# Nanobody design against a RelE/ParE family toxin

The target is a type II toxin-antitoxin system RelE/ParE family toxin from Bacillaceae.

Target sequence: MHYASEDHSRILLSEEFCVSPQKDKRLGRDEDLLERIASSLDSLDDFGTDKNYYPAGNLEPKGDGWWCLRIRHKNNYWRILFRKVDLKNYGIINIFLKKENKISKRDWDTAKRIAKREGWL

Starting nanobody, numbered sequentially: EVQLVESGGGVVQPGGSLRLSCVASRITYGLPLMAWYRQTPGNQRDWLATIAYLGDADYADSVKGRFTVSRDNAKNTVYLQMNSLRPEDTALYYCRDLLFRYWGQGTLVTVSS

Here is the predicted structure of the unmutated complex.
Amino acid sequence: MHYASEDHSRILLSEEFCVSPQKDKRLGRDEDLLERIASSLDSLDDFGTDKNYYPAGNLEPKGDGWWCLRIRHKNNYWRILFRKVDLKNYGIINIFLKKENKISKRDWDTAKRIAKREGWL
Amino acid sequence: EVQLVESGGGVVQPGGSLRLSCVASRITYGLPLMAWYRQTPGNQRDWLATIAYLGDADYADSVKGRFTVSRDNAKNTVYLQMNSLRPEDTALYYCRDLLFRYWGQGTLVTVSS
């Protein structure tokens, strides 16, 4: 178990993900939310897309090489979209809040633009 | 393993200034969110400032206007510029990677006559 992994060598972060705390201050101020995000990324680094290592519904394939980590925090659903970018590495596309358990067409269009910019398509 | 190493602490007179550095090593990601804390004996660590990847920063009211956080992404380094220091700023100062929850070892700042 790599809950507090010393090295996240399989995780690549998009620029959009890196700037996300500037777009939503909860990502920099809510300690419990940050803990849940960190735990999800630790699991991805350690176990990849093996659903056996994730709570039910928290790792979902979305088709066409897209994947989603779902993070429930209070009454909200946060989503982390990612892709496998090569044999070992995962590209973290973005993080966003959804009150409902659905990813909209706008969210998908945004994710595709980010992935294209990073060269992960 | 990721390591955060603070430096720049020391003894300084009231009204003086210090600049702390925090260097992150063995990083494969961009340090999206970094923070500074301080701790006095017998107390919890107090949040001071947070800095995001492109430099946007937030400060605790107790240090706003006196402390400035900055970063150099090419060096994986964050800084805390502390001005107009007071005896109550005496503490062990820590940097933290908020995304992956690493702590540094701390650097001691003593403000006394």

All structures and binding effects here are computational predictions, with no experimental measurements behind them.

## Candidate 1

The nanobody receives Y29→T in CDR1 and L54→A in CDR2. Y29 rests on target L13, while L54 lies against target V19 and Q22 and hydrogen-bonds to Q22 through its backbone. The pair is computed to be unfavorable. No reliable pose emerges, possibly because both smaller side chains give up nonpolar contact.

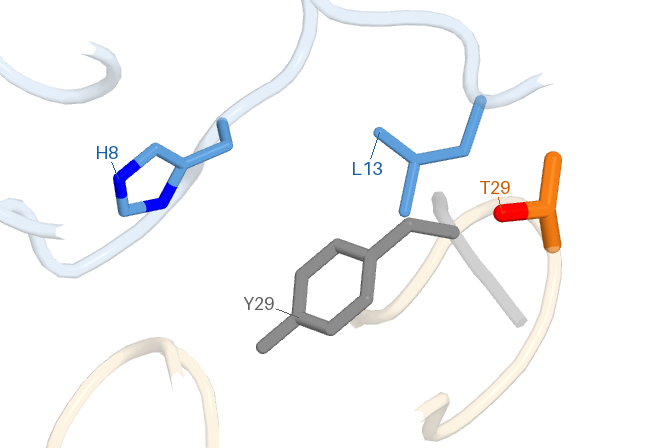
Y29→T near target H8 and L13, with the variant overlaid on the earlier pose (old side chain gray, new orange, target residues blue). Each close-up shows one of several predicted models, with close polar atoms joined by dashes; the text counts only contacts that most of the models share.

## Candidate 2

A52→G and D58→N alter CDR2, and F100→T alters CDR3. A52 touches target Q22, D58 forms salt bridges with target K25 and R29, and F100 sits against target H8 and L41. The computed effect is strongly unfavorable, and the binder's placement becomes uncertain. Losing the charge, the aromatic ring or both may be responsible.

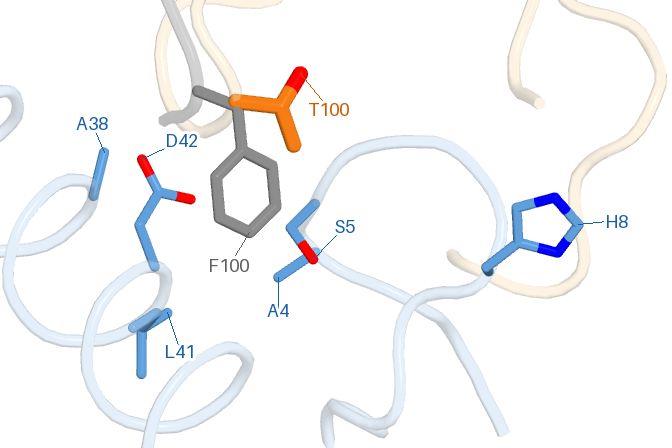
F100→T near target H8, A38 and L41.

## Candidate 3

Y29→I and G30→P change neighboring CDR1 residues that respectively contact and graze target L13. This combination is computed to be favorable and becomes the running best. I29 only brushes target H2, Y3, L13 and C18, and P30 has no lasting contact, but binder T28 gains a hydrogen bond to the backbone of target Y3. Proline may help by stiffening the loop.

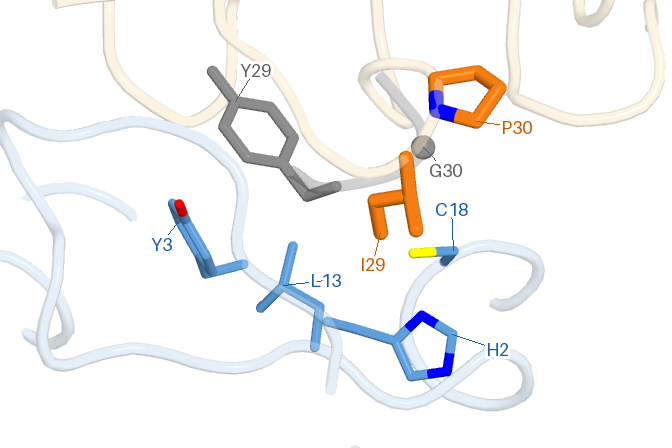
Y29→I and G30→P near target H2, Y3, L13 and C18, with the old binder overlaid on the new pose.

## Candidate 4

The substitutions are L54→H, D58→Q and R101→K. L54 covers target V19 and Q22, and D58 pairs with target R29. R101, in CDR3, touches target A38 and forms salt bridges with target E35 and D42. Together they are computed to be strongly unfavorable, leaving no dependable pose. Lysine keeps the charge but may not span the acids as arginine does, though either CDR2 change could also be the cause.

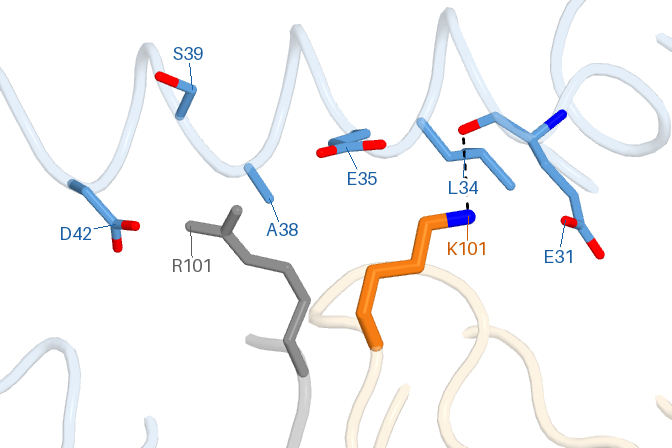
R101→K near target E35, A38 and D42.

## Candidate 5

P32→G, T50→M and Y102→V affect all three CDRs. P32 lies on target L13 and C18, T50 grazes target G28, and Y102 hydrogen-bonds to target S5 and H8. The set is computed to be highly unfavorable. The complex cannot be modelled with confidence, perhaps because glycine loosens CDR1 while valine removes the hydrogen-bonding side chain.

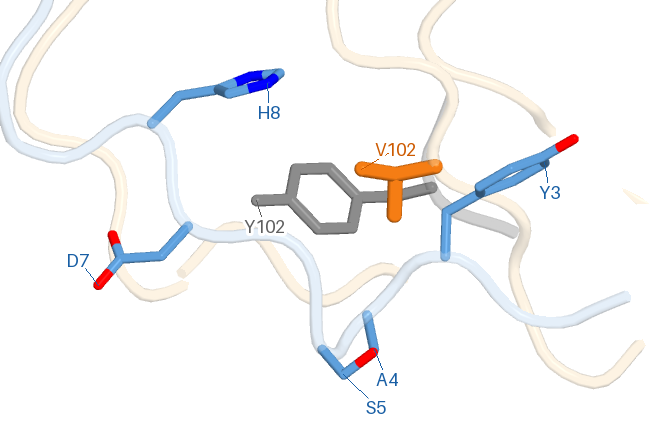
Y102→V near target S5, D7 and H8.

## Candidate 6

T28→M replaces the hydrogen-bond partner of target Y3, and Y102→N replaces the tyrosine bonded to target S5 and H8. The result is computed to be about neutral, so the running best stays. M28 lies along target M1, H2 and Y3, N102 makes no stable contact, and binder E1 loses its backbone hydrogen bond to target E6. Methionine's added contact may offset the losses.

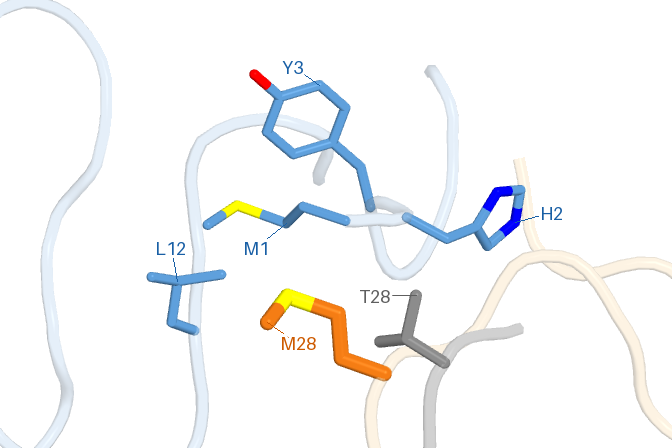
T28→M near target M1, H2 and Y3.

## Candidate 7

L31→M and P32→I lie in CDR1, where L31 skims target A4 and P32 rests on target L13 and C18. The pair is computed to be favorable and is carried forward.

M31 has no persistent contact, whereas I32 settles against target F17, C18 and P21. Binder P30 now reaches target C18, and binder L99 reaches target I37. The binder's T28 hydrogen bond and its L33 and D58 contacts with target L34 and R29 drop away. Isoleucine's fit to this nonpolar helical patch is the likeliest explanation, although it is not tested alone.

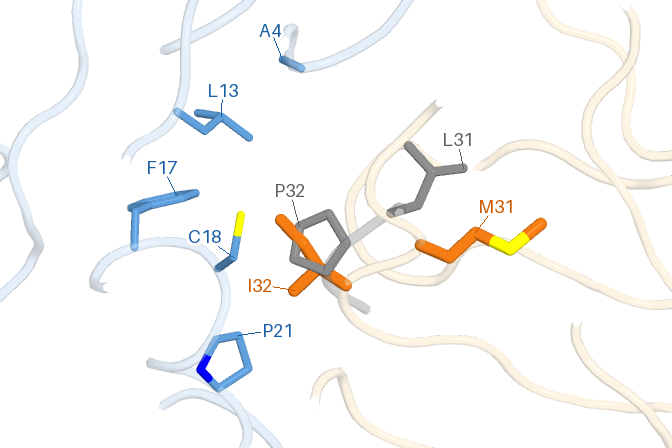
P32→I and L31→M near target A4, F17, C18 and P21.

## Candidate 8

I32→P restores proline where isoleucine meets target F17, C18 and P21, and A52→S adds a hydroxyl beside target Q22. The computed outcome is unfavorable. S52 hydrogen-bonds to Q22 and binder I29 gains contacts with target H2, Y3 and A4. However, P32 falls back to target L13 and C18, and binder L99 leaves target I37. These nonpolar losses probably outweigh the gains.

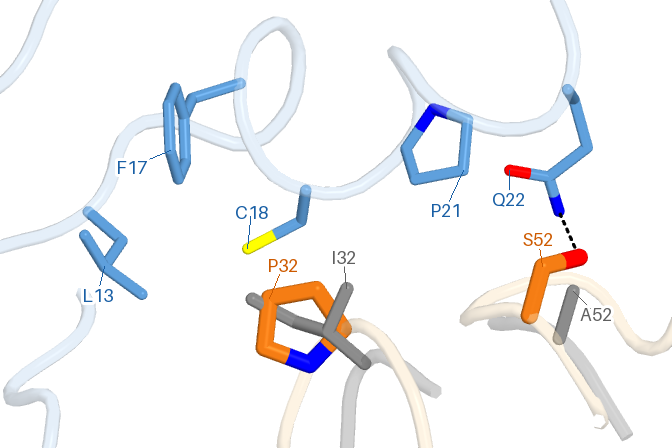
I32→P and A52→S near target F17, C18, P21 and Q22.

## Candidate 9

I32→P is joined by A52→G and F100→A. I32 occupies the target's F17 patch, A52 touches target Q22, and F100 contacts target A4, H8 and L41. This is computed to be strongly unfavorable.

The pose shifts: P32 touches only target L13, while G52 and A100 graze target P21 and S5. Binder Y37, W47 and T50 find target E31, R29 and G28, but binder P30 and Y53 leave target C18. Shrinking several side chains plausibly undermines the original fit.

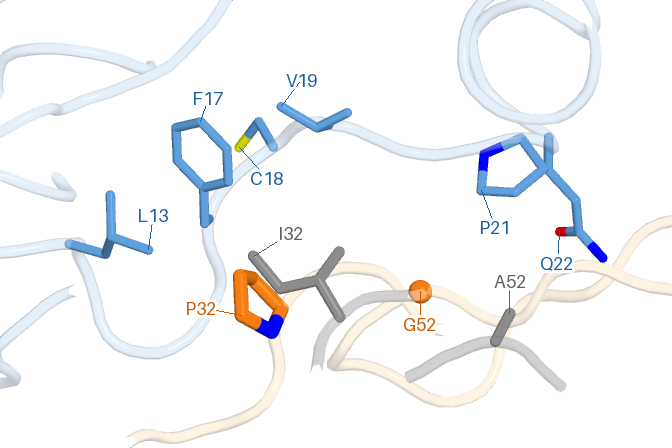
I32→P and A52→G near target L13, C18, P21 and Q22.

## Candidate 10

I32→R and L33→F enlarge adjacent CDR1 residues. I32 meets target F17, C18 and P21, and L33 lightly touches target G28 and L34. The substitutions are computed to be very unfavorable, with no trustworthy pose. A charge probably suits the nonpolar patch poorly, and phenylalanine may add crowding.

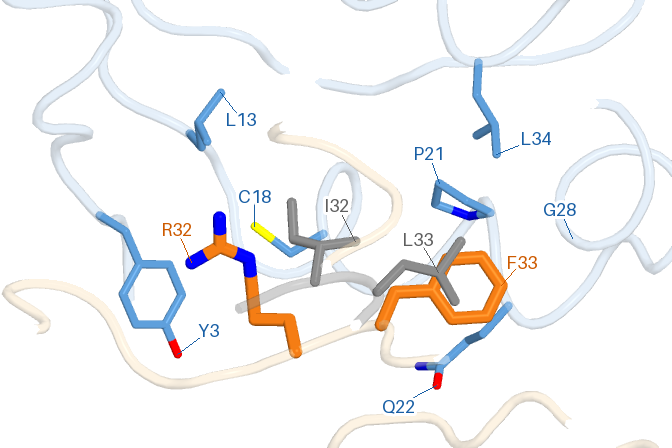
I32→R and L33→F near target C18, P21, G28 and L34.

## Candidate 11

I27→K changes a CDR1 residue with no regular target contact, and I32→V trims the side chain on target F17, C18 and P21. Their computed effect is unfavorable. K27 remains unengaged, and V32 keeps C18 and P21 but loses F17. Although binder L33 and F100 gain contacts with target L34 and L13, valine may be too short to fill the patch.

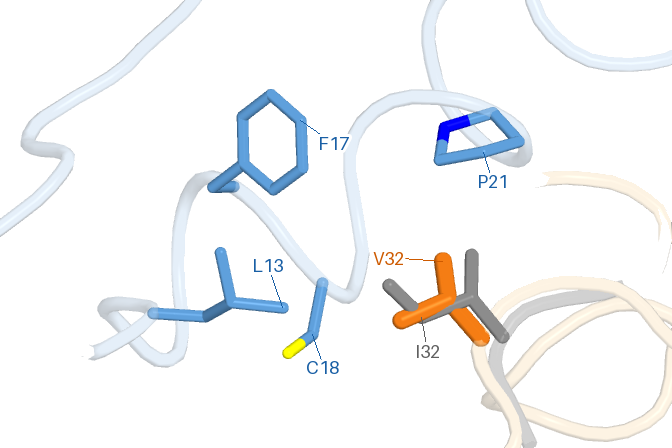
I32→V near target F17, C18 and P21.

## Candidate 12

I32→A and Y102→A cut back the isoleucine on the target's F17 patch and the tyrosine now hydrogen-bonded to target S5 and D7. The pair is computed to be strongly unfavorable. In a shifted pose, A32 retains only target C18 and A102 disengages. Binder L99 leaves target I37, and binder F100 trades target H8 and L41 for I11. Two separate footholds appear to weaken together.

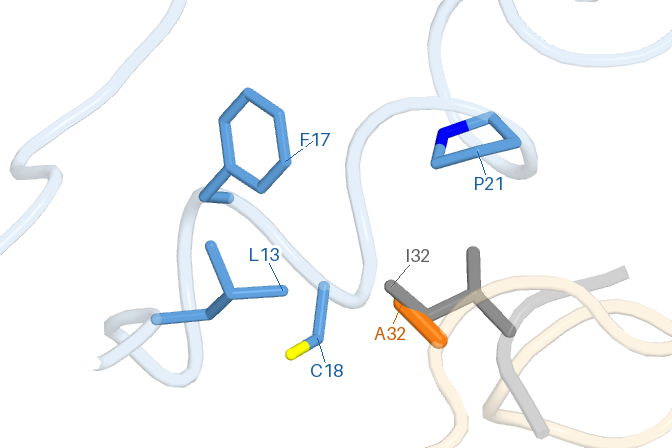
I32→A near target F17, C18 and P21.

## Candidate 13

I32→L changes the branching of the side chain on target F17, C18 and P21. D56→G removes a CDR2 side chain that hydrogen-bonds to target Q22. The prediction is strongly unfavorable, and no pose is convincing. Leucine may have the wrong shape, but the lost aspartate could equally explain the result.

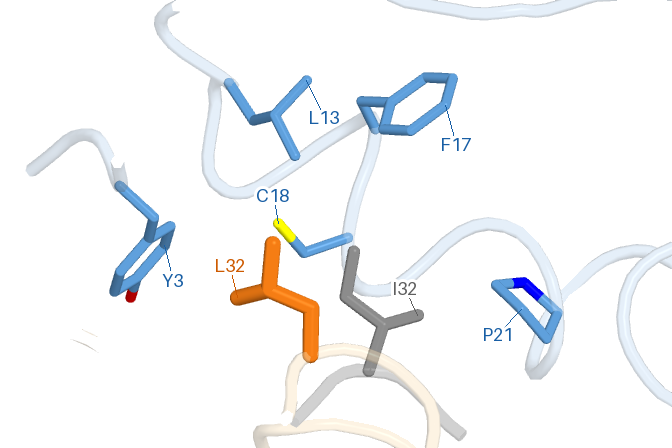
I32→L near target F17, C18 and P21.

## Candidate 14

Y53→I and L54→P fall in CDR2, and L99→T in CDR3. Y53 hydrogen-bonds to target H2 and E15 and lies over target C18 and V19. L54 contacts target V19 and Q22, and L99 contacts target L34 and I37. The trio is computed to be highly unfavorable, with the placement unresolved. Lost hydrogen bonds, a constrained backbone and reduced nonpolar surface could all contribute.

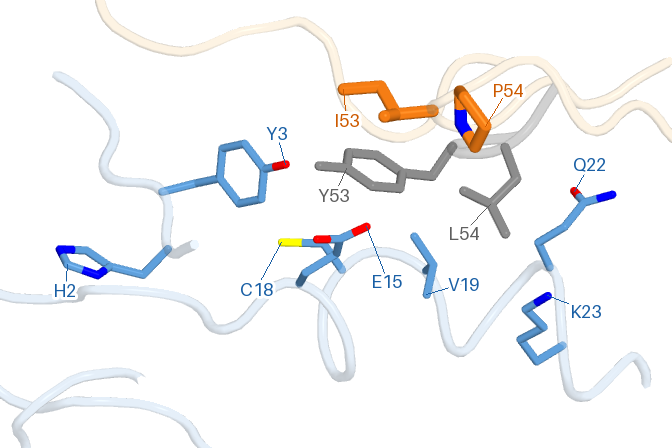
Y53→I and L54→P near target H2, E15, V19 and Q22.

## Candidate 15

L54→A shortens the leucine on target V19 and Q22, while R96→Q neutralizes a CDR3 residue that forms a salt bridge with target E31. This is computed to be strongly unfavorable and yields no reliable complex. Every replacement of L54 has accompanied an uncertain pose, suggesting that leucine matters, though other substitutions are always present.

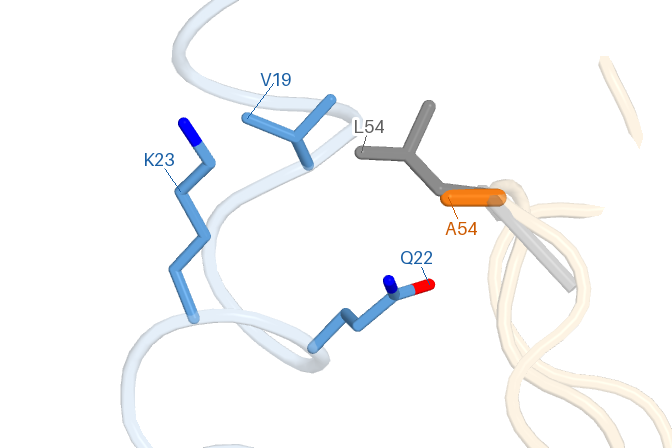
L54→A near target V19 and Q22, with the variant overlaid on the earlier pose.

## Candidate 16

F100→L and Y102→D remove aromatic rings from CDR3. F100 contacts target A4, H8 and L41, and Y102 bonds to target S5 and D7. The computed change is strongly unfavorable. L100 merely brushes target A38 and D102 holds no contact, although binder D58 regains its salt bridge with target K25. Leucine may lack the ring's reach, and target D7 may repel aspartate.

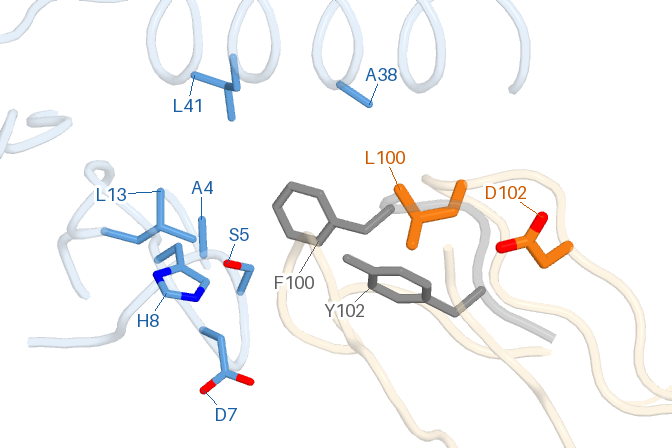
F100→L and Y102→D near target S5, D7, H8 and L41.

## Candidate 17

P30→T replaces the proline against target H2 and C18, and D56→G removes the aspartate bonded to target Q22. Together they are computed to be very unfavorable. T30 keeps H2 but loses C18, and G56 only skims Q22. A looser CDR1 and the missing hydrogen bond are both plausible causes.

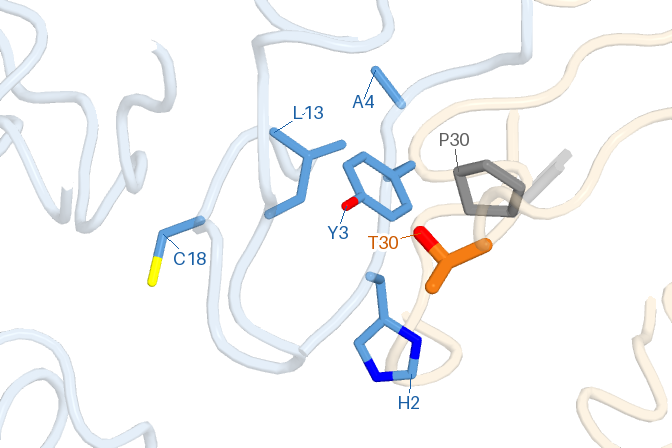
P30→T near target H2 and C18.

## Candidate 18

I27→F and I29→Y in CDR1 accompany G55→E in CDR2. I27 has no consistent contact, I29 touches target S5, and G55 hydrogen-bonds to target Q22 through its backbone. The set is computed to be favorable and becomes the running best. F27 reaches target E6, Y29 stays on S5, and E55 only grazes Q22. The larger rings may cover the target's N-terminal loop better, but no substitution can be credited individually.

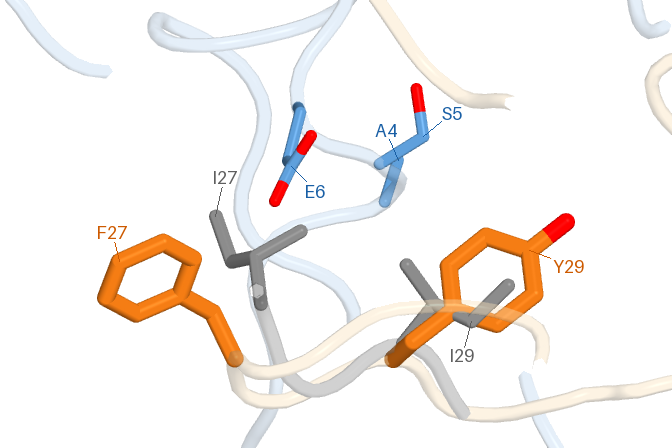
I29→Y and I27→F near target A4, S5 and E6.

## The resulting design

Candidate 18 is the best overall, with a confidently modelled interface, and is computed to be far more favorable than the start. It carries I27→F, G30→P, L31→M, P32→I and G55→E, with position 29 back at tyrosine.

Final sequence: EVQLVESGGGVVQPGGSLRLSCVASRFTYPMILMAWYRQTPGNQRDWLATIAYLEDADYADSVKGRFTVSRDNAKNTVYLQMNSLRPEDTALYYCRDLLFRYWGQGTLVTVSS

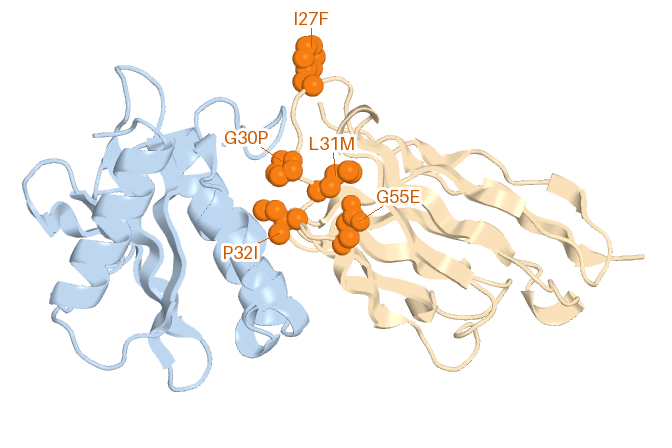
The final complex, with the target pale blue, the binder pale orange and side chains that differ from the start as orange spheres.

## What the target wants

The predictions favor nonpolar side chains on the target's helices, flanked by polar partners. Because substitutions always come in groups, each positional preference is an inference.

In CDR1, they favor isoleucine at binder position 32 against target F17, C18 and P21, supported by P30 and L33. Aromatics at binder positions 27 and 29 suit target E6 and S5. In CDR2, Y53 and L54 cover target V19, Y53 bonds to target H2 and E15, and D56 and the L54 backbone bond to target Q22. Binder D58 complements target R29.

In CDR3, the predictions favor leucine at 99 for target L34 and I37, phenylalanine at 100 for target A4, H8 and L41, and arginine at 101 for target D42. Binder Y102 bonds to target S5 and D7, although its loss is tolerated in one pairing.

They argue against smaller, charged or differently branched residues at binder position 32, against replacing L54 or F100, and against removing the acidic side chains of D56 and D58.